# Nanobody variants against a helix-turn-helix protein

The target is a helix-turn-helix protein from Desulfovibrionaceae, possibly one domain of a longer chain.

Target sequence: MINQTSDSAQAPFTAETIPTHFLRRAWMENIGLTNVKLAKRFDLTPARVSSIIRGGECPQKYIDILRKEYEMPEDLLPDRSIEKPGPKPKTK

The binder is a 116-residue nanobody, starting as: QLQLVESGGGLVQAGGSLRLSCTASGSSDLMGWFRQGPGKEREFVAVIKRNSGSTYYVDSVKGRFTISRDNAKNTLYLQMNSLKSEDTAVYYCAAIGVTGHIILYWGKGTRVTVSS

Co-folded model of the target and the binder:
Amino acid sequence: MINQTSDSAQAPFTAETIPTHFLRRAWMENIGLTNVKLAKRFDLTPARVSSIIRGGECPQKYIDILRKEYEMPEDLLPDRSIEKPGPKPKTK
Amino acid sequence: QLQLVESGGGLVQAGGSLRLSCTASGSSDLMGWFRQGPGKEREFVAVIKRNSGSTYYVDSVKGRFTISRDNAKNTLYLQMNSLKSEDTAVYYCAAIGVTGHIILYWGKGTRVTVSS
Repeated sequence: MINQTSDSAQAPFTAETIPTHFLRRAWMENIGLTNVKLAKRFDLTPARVSSIIRGGECPQKYIDILRKEYEMPEDLLPDRSIEKPGPKPKTK
Repeated sequence: QLQLVESGGGLVQAGGSLRLSCTASGSSDLMGWFRQGPGKEREFVAVIKRNSGSTYYVDSVKGRFTISRDNAKNTLYLQMNSLKSEDTAVYYCAAIGVTGHIILYWGKGTRVTVSS
């Protein structure tokens, strides 16, 4: 029986072979969201947005906008940036 | 429930060609092909987006396989050229939803055997 699916049973397929950015782009296309529209909303260049969408590190404020305003699925959200080292001790 | 029915599998000599078809009962965000060779785990082959038609292929089939679709007929195709023995597998049509959770549906598969 192979016409049955479960999201948990299928995660290894998509995680191993289909890049998350390809799935993210498909979702964006479904709702009419483009890099240009995001660049305007984020006050960034389209190139910077393209980097974020391809899996570049993303400041938390943009992740919050994607999650809350656009309702991007959790599995598709970009990875967050970590706090830069500086004069004070690092914490996690 | 989304239904997927594959066809077009068969026996072919190495270097030959086959075209697989998959008819779907409805639409999805992406459609693709997976395969499972003898003694192997099921692996991704190719995927196409419903809206843009952009494609992505596993490296081992690039330049040899072409995925395409006919949206009016809800039909997905895989043109397989320059077939090799390692392409021997059961090929599964898949429909992929990304609106919420990532959800995958697939059919019963069609067998492709590539002889030396």

The site centers on a target helix presenting F22, L23, A26 and W27, with polar E29 and N30 at one end. A target loop carrying F13, I18 and P19 leads into it, and target P73, D75 and L76 form a flanking patch. Numbering is sequential along each chain, with no antibody scheme, and residues not marked as the target's belong to the binder. All structures and binding outcomes here are computed, not measured.

## The binding loops and the target helix

Round 1 makes D29A/N51R, and the complex is predicted to be about as tight as the starting one. D29 and N51 both hydrogen-bond to target N30. In a shifted pose, their replacements rest against it instead, and R51 bonds to the backbone of target E29. Gains and losses may cancel. The start remains the parent sequence, the best so far, on which each new change is made.

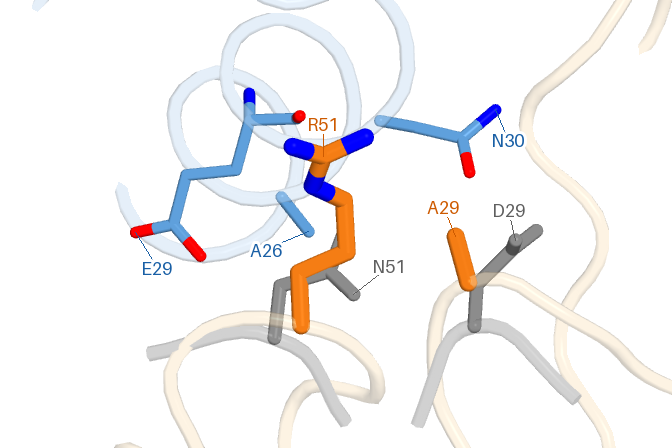
N51R and D29A beside target A26, E29 and N30, with old side chains gray, new ones orange and target residues blue. The close-ups each come from a single predicted structure, whose polar contacts are dashed; a bond that most other predictions lack is treated as absent in the text.

In round 2, the predicted effect of D29F/V98K on binding is neutral. V98 lies against target L23, A26 and W27, whereas K98 finds no lasting partner. The pose moves, and F29 gives up the aspartate's hydrogen bond to cover target A26, W27 and N30, perhaps compensating for the valine. Neither change is kept.

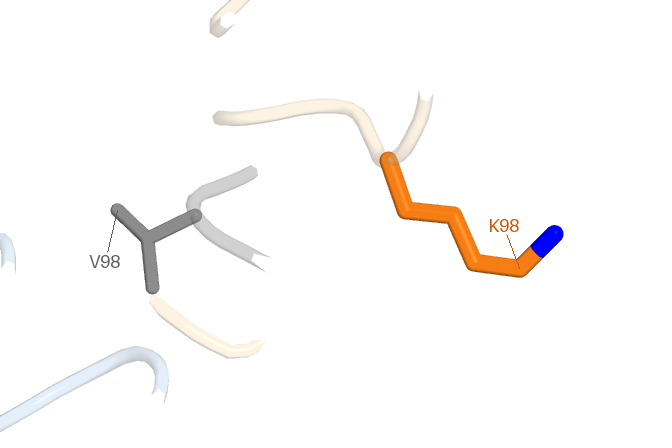
V98K, with the old binder superimposed on the new pose.

Round 3 flags I103K/L104Y as probably tighter than the parent sequence in the model. I103 only grazes target T5, and K103 has no settled contact. L104 also lacks one, but Y104 reaches target Q10, and the I102 backbone gains a hydrogen bond to target D75. The ring's reach is a plausible explanation, though the two changes cannot be separated. Both are carried forward.

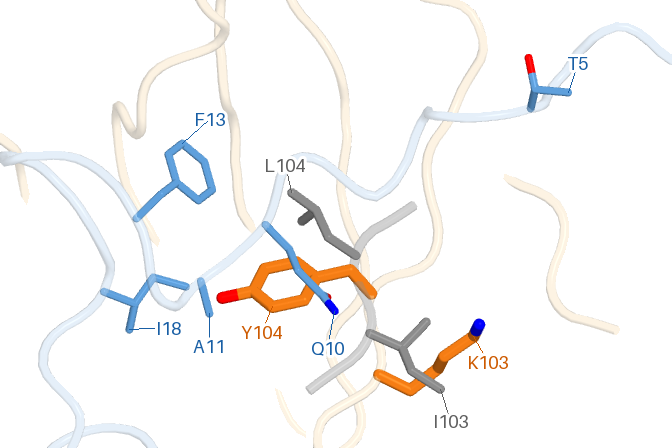
L104Y and I103K with target T5, Q10, A11, F13 and I18.

## The surface around target F22

According to the prediction, the K49H variant of round 4 binds worse than the parent sequence. K49 lies along target F22 and A26 and forms a salt bridge with target E29. Histidine hydrogen-bonds to that glutamate and to the backbone of target A26, but loses the aromatic contact and the charge pair. A shorter, mostly neutral ring seems a poor substitute, so lysine stays.

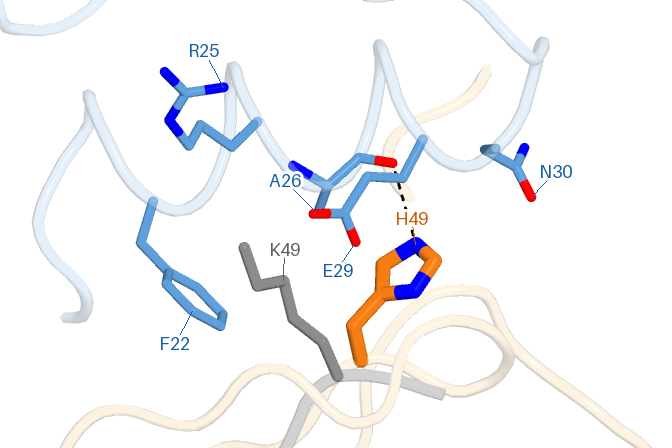
K49H with target F22, R25, A26, E29 and N30.

Round 5 tries V47Y/Y104W, and the complex is predicted to be far weaker. In the parent sequence, V47 fits against target I18 and F22, and Y104 meets target Q10. The variant cannot be placed reliably, so its contacts are unknown. Crowding by the larger side chains is one guess, with neither change tested alone.

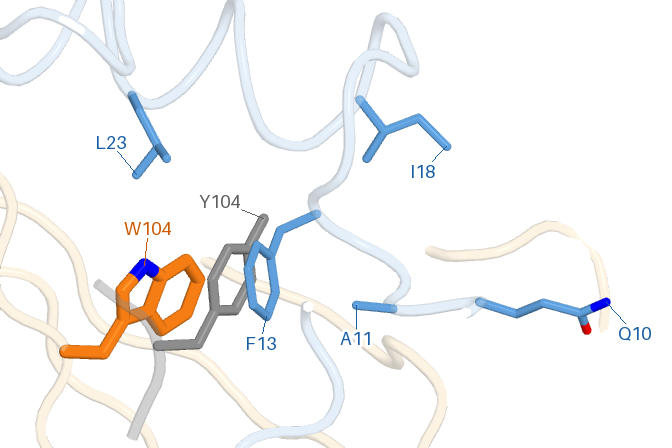
Y104W with target Q10, A11, F13, I18 and L23.

In round 6, the computed effect of V47L is strongly detrimental. Leucine keeps target F22 but loses target I18, and the pose shifts. F44 loses both its backbone hydrogen bond with target E16 and its contact with target I18, and the K49 salt bridge breaks. The fit here appears so close that one extra carbon and different branching unseat the neighbors.

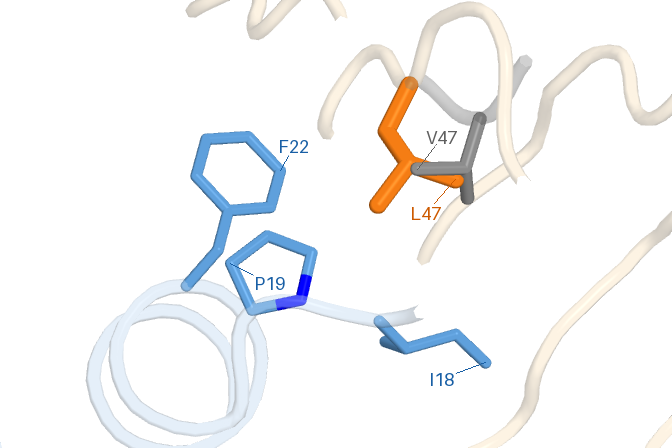
V47L with target I18, P19 and F22.

## The third binding loop and the central contacts

Round 7 flags G100T as probably tighter, by the calculation. Glycine and threonine alike merely brush target P73, so the contacts do not explain the gain. Threonine may restrict the loop's flexibility in a useful way. It joins the parent sequence.

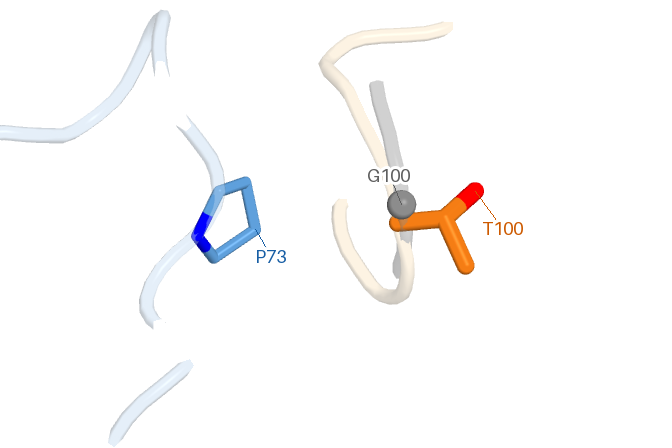
G100T near target P73, with the old binder superimposed on the new pose.

The prediction for round 8 has K49D/Y104F binding far worse. D49 still touches target F22 but sets a negative charge beside target E29, where lysine makes a salt bridge. The pose moves, and D29, N51 and S52 lose their hydrogen bonds to the helix. Y104 sits on target I18 in the current parent sequence, and F104 keeps that contact while adding target T14. Repulsion looks the likelier cause, though the pair does not isolate it.

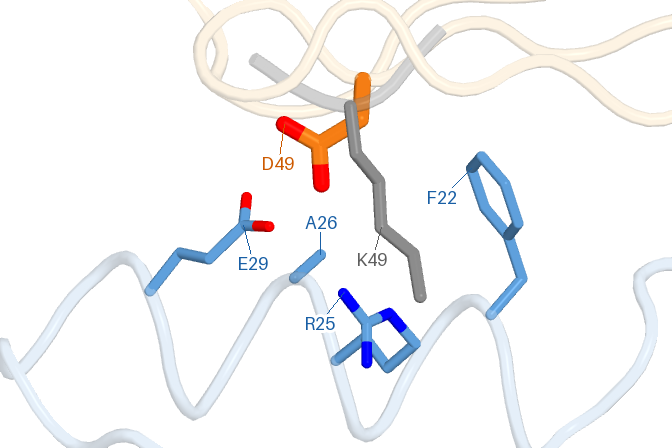
K49D with target F22, R25, A26 and E29.

With T99V/H101E in round 9, the modelled complex is less tight than that of the parent sequence. Both positions only skim the target around its P73, before and after. Further along the loop, I102 loses its backbone bond to target D75 and Y104 leaves target I18. Glutamate may be unwelcome near the target's aspartate, or valine may reshape the loop.

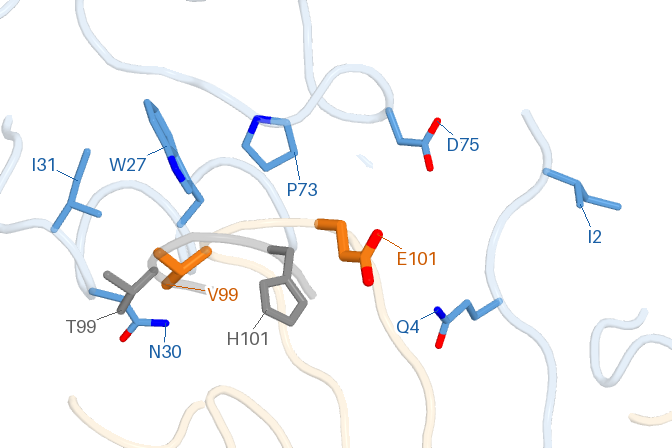
T99V and H101E with target residues including W27, N30, I31, P73 and D75.

In round 10, Y56V has a detrimental effect on predicted binding. Valine touches target P19 and F22 just as tyrosine does, while F44 gains target P19 and I96 loses target I18. A broad ring probably covers the proline and phenylalanine better than a small branched side chain can.

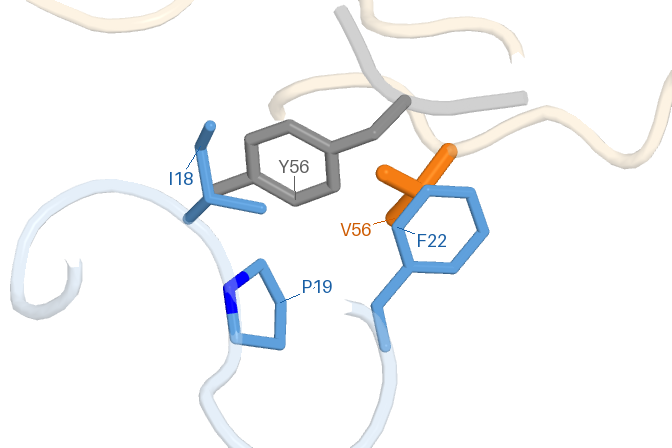
Y56V with target I18, P19 and F22.

Round 11 flags H101M as probably indistinguishable from the parent sequence in computed binding. Either side chain makes only glancing contact with target P73 and D75, so methionine seems to have little to bury itself against. The change is not kept.

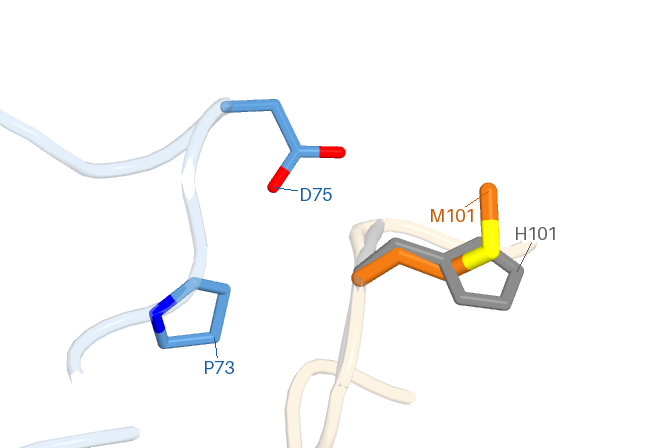
H101M near target P73 and D75, with the old binder superimposed on the new pose.

According to the prediction, round 12's L30I/V47L variant binds worse. I30 retains the leucine's partners, target F22, L23 and A26. L47 stays on target F22 but trades target I18 for P19, and I96 also loses target I18. This echoes round 6 and points toward position 47, although a cost from isoleucine cannot be excluded.

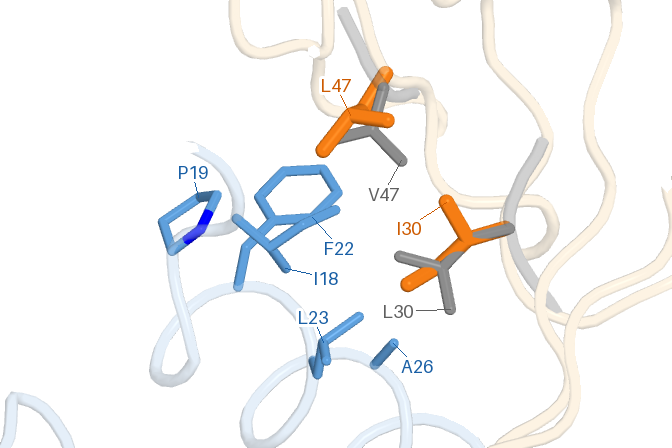
L30I and V47L with target I18, P19, F22, L23 and A26.

Round 13 makes L30K/Y56L, and the complex is expected to be much looser. L30 and Y56 both bear on target F22 and its nonpolar neighbors, but no trustworthy arrangement emerges for the variant. Burying a charge at 30 and removing the ring at 56 could each be costly, and their shares are unknown.

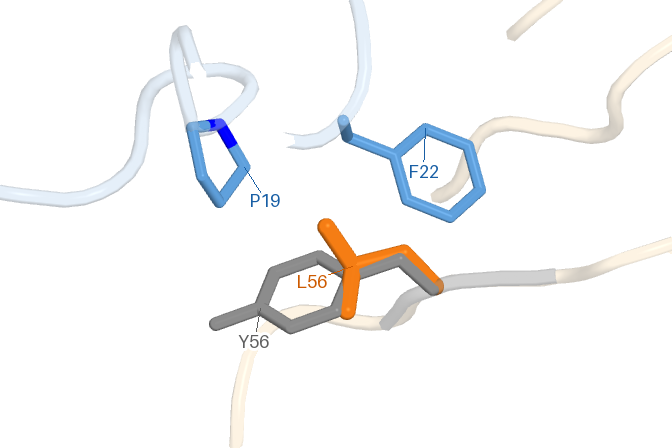
Y56L near target P19 and F22, with the variant superimposed on the earlier design's pose.

In round 14, the predicted effect of H101G is favorable. Glycine, like histidine, scarcely meets target P73 and D75, so the contacts offer no explanation. Since methionine makes no difference here, the benefit may come from a backbone shape that glycine adopts more easily. G101 is carried forward.

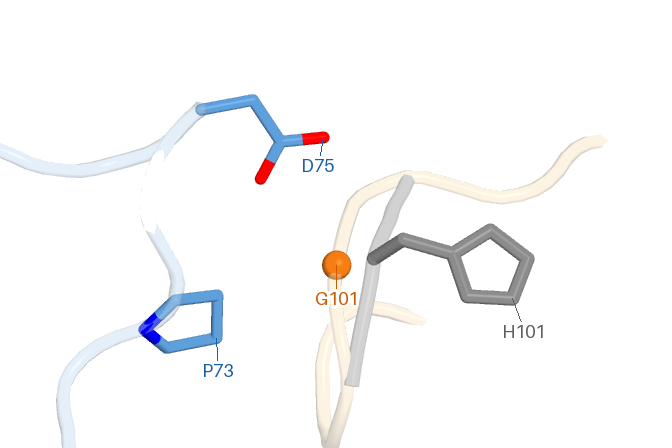
H101G near target P73 and D75, with the old binder superimposed on the new pose.

## Around the second binding loop and target I18

Round 15 flags S52N/T100F as probably no different in modelled affinity. Asparagine preserves the serine's hydrogen bond to target E29, and phenylalanine, for all its size, hardly reaches target P73, much like threonine. The pair appears tolerated, and the parent sequence stands.

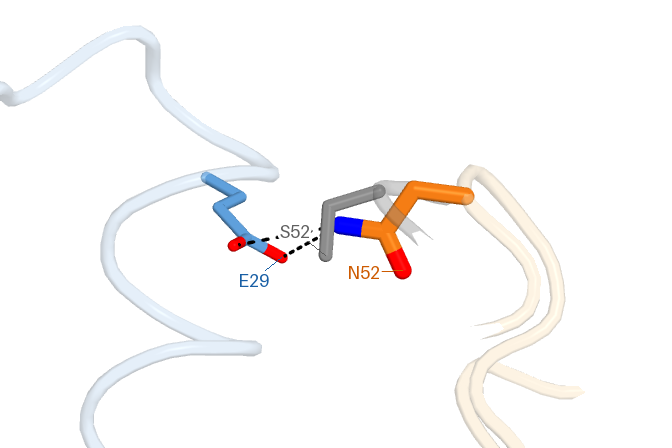
S52N with target E29.

The prediction has the Y56F variant of round 16 binding about as well as the parent sequence. Both rings lie against target P19 and F22. Taken with Y56V, this suggests that the ring matters and the hydroxyl is dispensable. Tyrosine is retained.

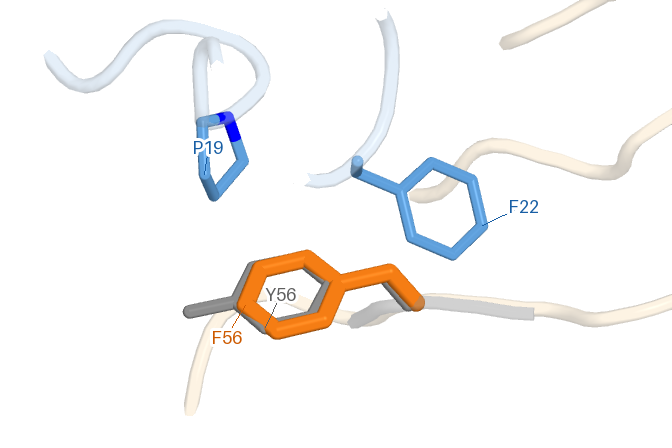
Y56F with target P19 and F22.

With K49L in round 17, the computed complex is less tight. Leucine contacts target R25 and A26 but gives up target F22 and the salt bridge to target E29. New contacts from the S52 backbone and V98 apparently do not make up the difference. As with histidine, the likely deficit is lysine's combination of length and positive charge.

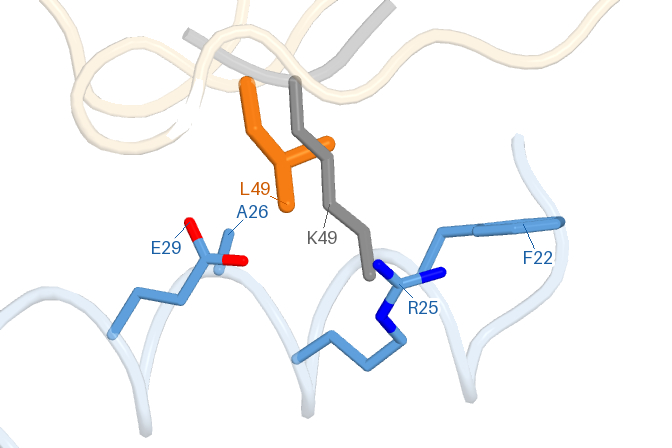
K49L with target F22, R25, A26 and E29.

In round 18, T55I/Y104N is strongly detrimental to predicted binding. Position 55 stays at the fringe of target F22 with either residue. Y104 rests on target I18, whereas N104 leaves it and only grazes target D7. Losing that aromatic cover is the more apparent cause, but T55I may contribute.

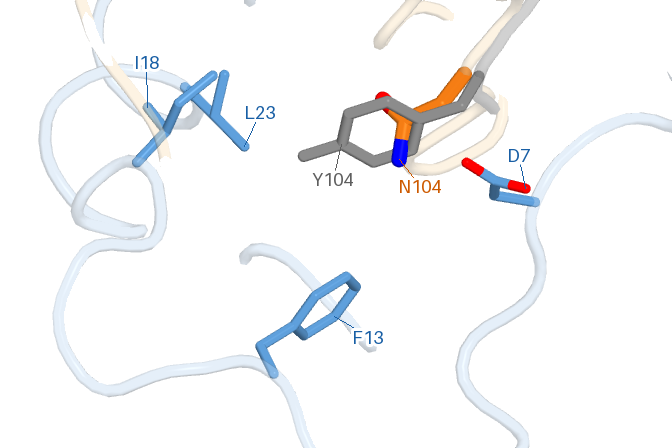
Y104N with target D7, F13, I18 and L23.

## The interface as a whole

The best design of the series is the round 14 variant, which carries G100T/H101G/I103K/L104Y. It is predicted to bind far better than the start, and its interface is modelled with confidence.

Its sequence is: QLQLVESGGGLVQAGGSLRLSCTASGSSDLMGWFRQGPGKEREFVAVIKRNSGSTYYVDSVKGRFTISRDNAKNTLYLQMNSLKSEDTAVYYCAAIGVTTGIKYYWGKGTRVTVSS

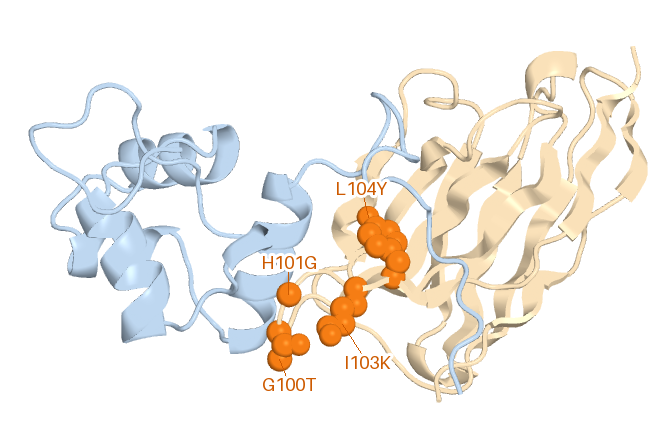
The whole final complex, with the target pale blue, the binder pale orange and side chains that differ from the start as orange spheres.

The predictions favor a closely fitted nonpolar surface over target I18, P19, F22, L23 and A26. That means a compact valine at 47, an aromatic ring at 56, where tyrosine and phenylalanine both serve, and probably a hydrophobic residue such as leucine at 30. F34, F44, I96 and Y104 gather around target I18, V98 covers target L23 and W27, and W106 meets target F13. Backbone hydrogen bonds join F44 to target E16 and I102 to target D75.

At the polar end of the helix, the predictions favor lysine at 49 paired with target E29. The hydrogen-bonding residues at binder positions 29, 51 and 52 appear more replaceable. In the third binding loop, threonine is preferred to glycine at 100 and glycine does best at 101, perhaps through loop shape, while K103 and Y104 are favored as a pair.

The changes to avoid, by these predictions, are a larger side chain at 47, a neutral residue at 49 and a small replacement for the ring at 56. Paired changes also warn, less conclusively, against an acid at 49 or 101, a charge at 30 and a small polar residue at 104.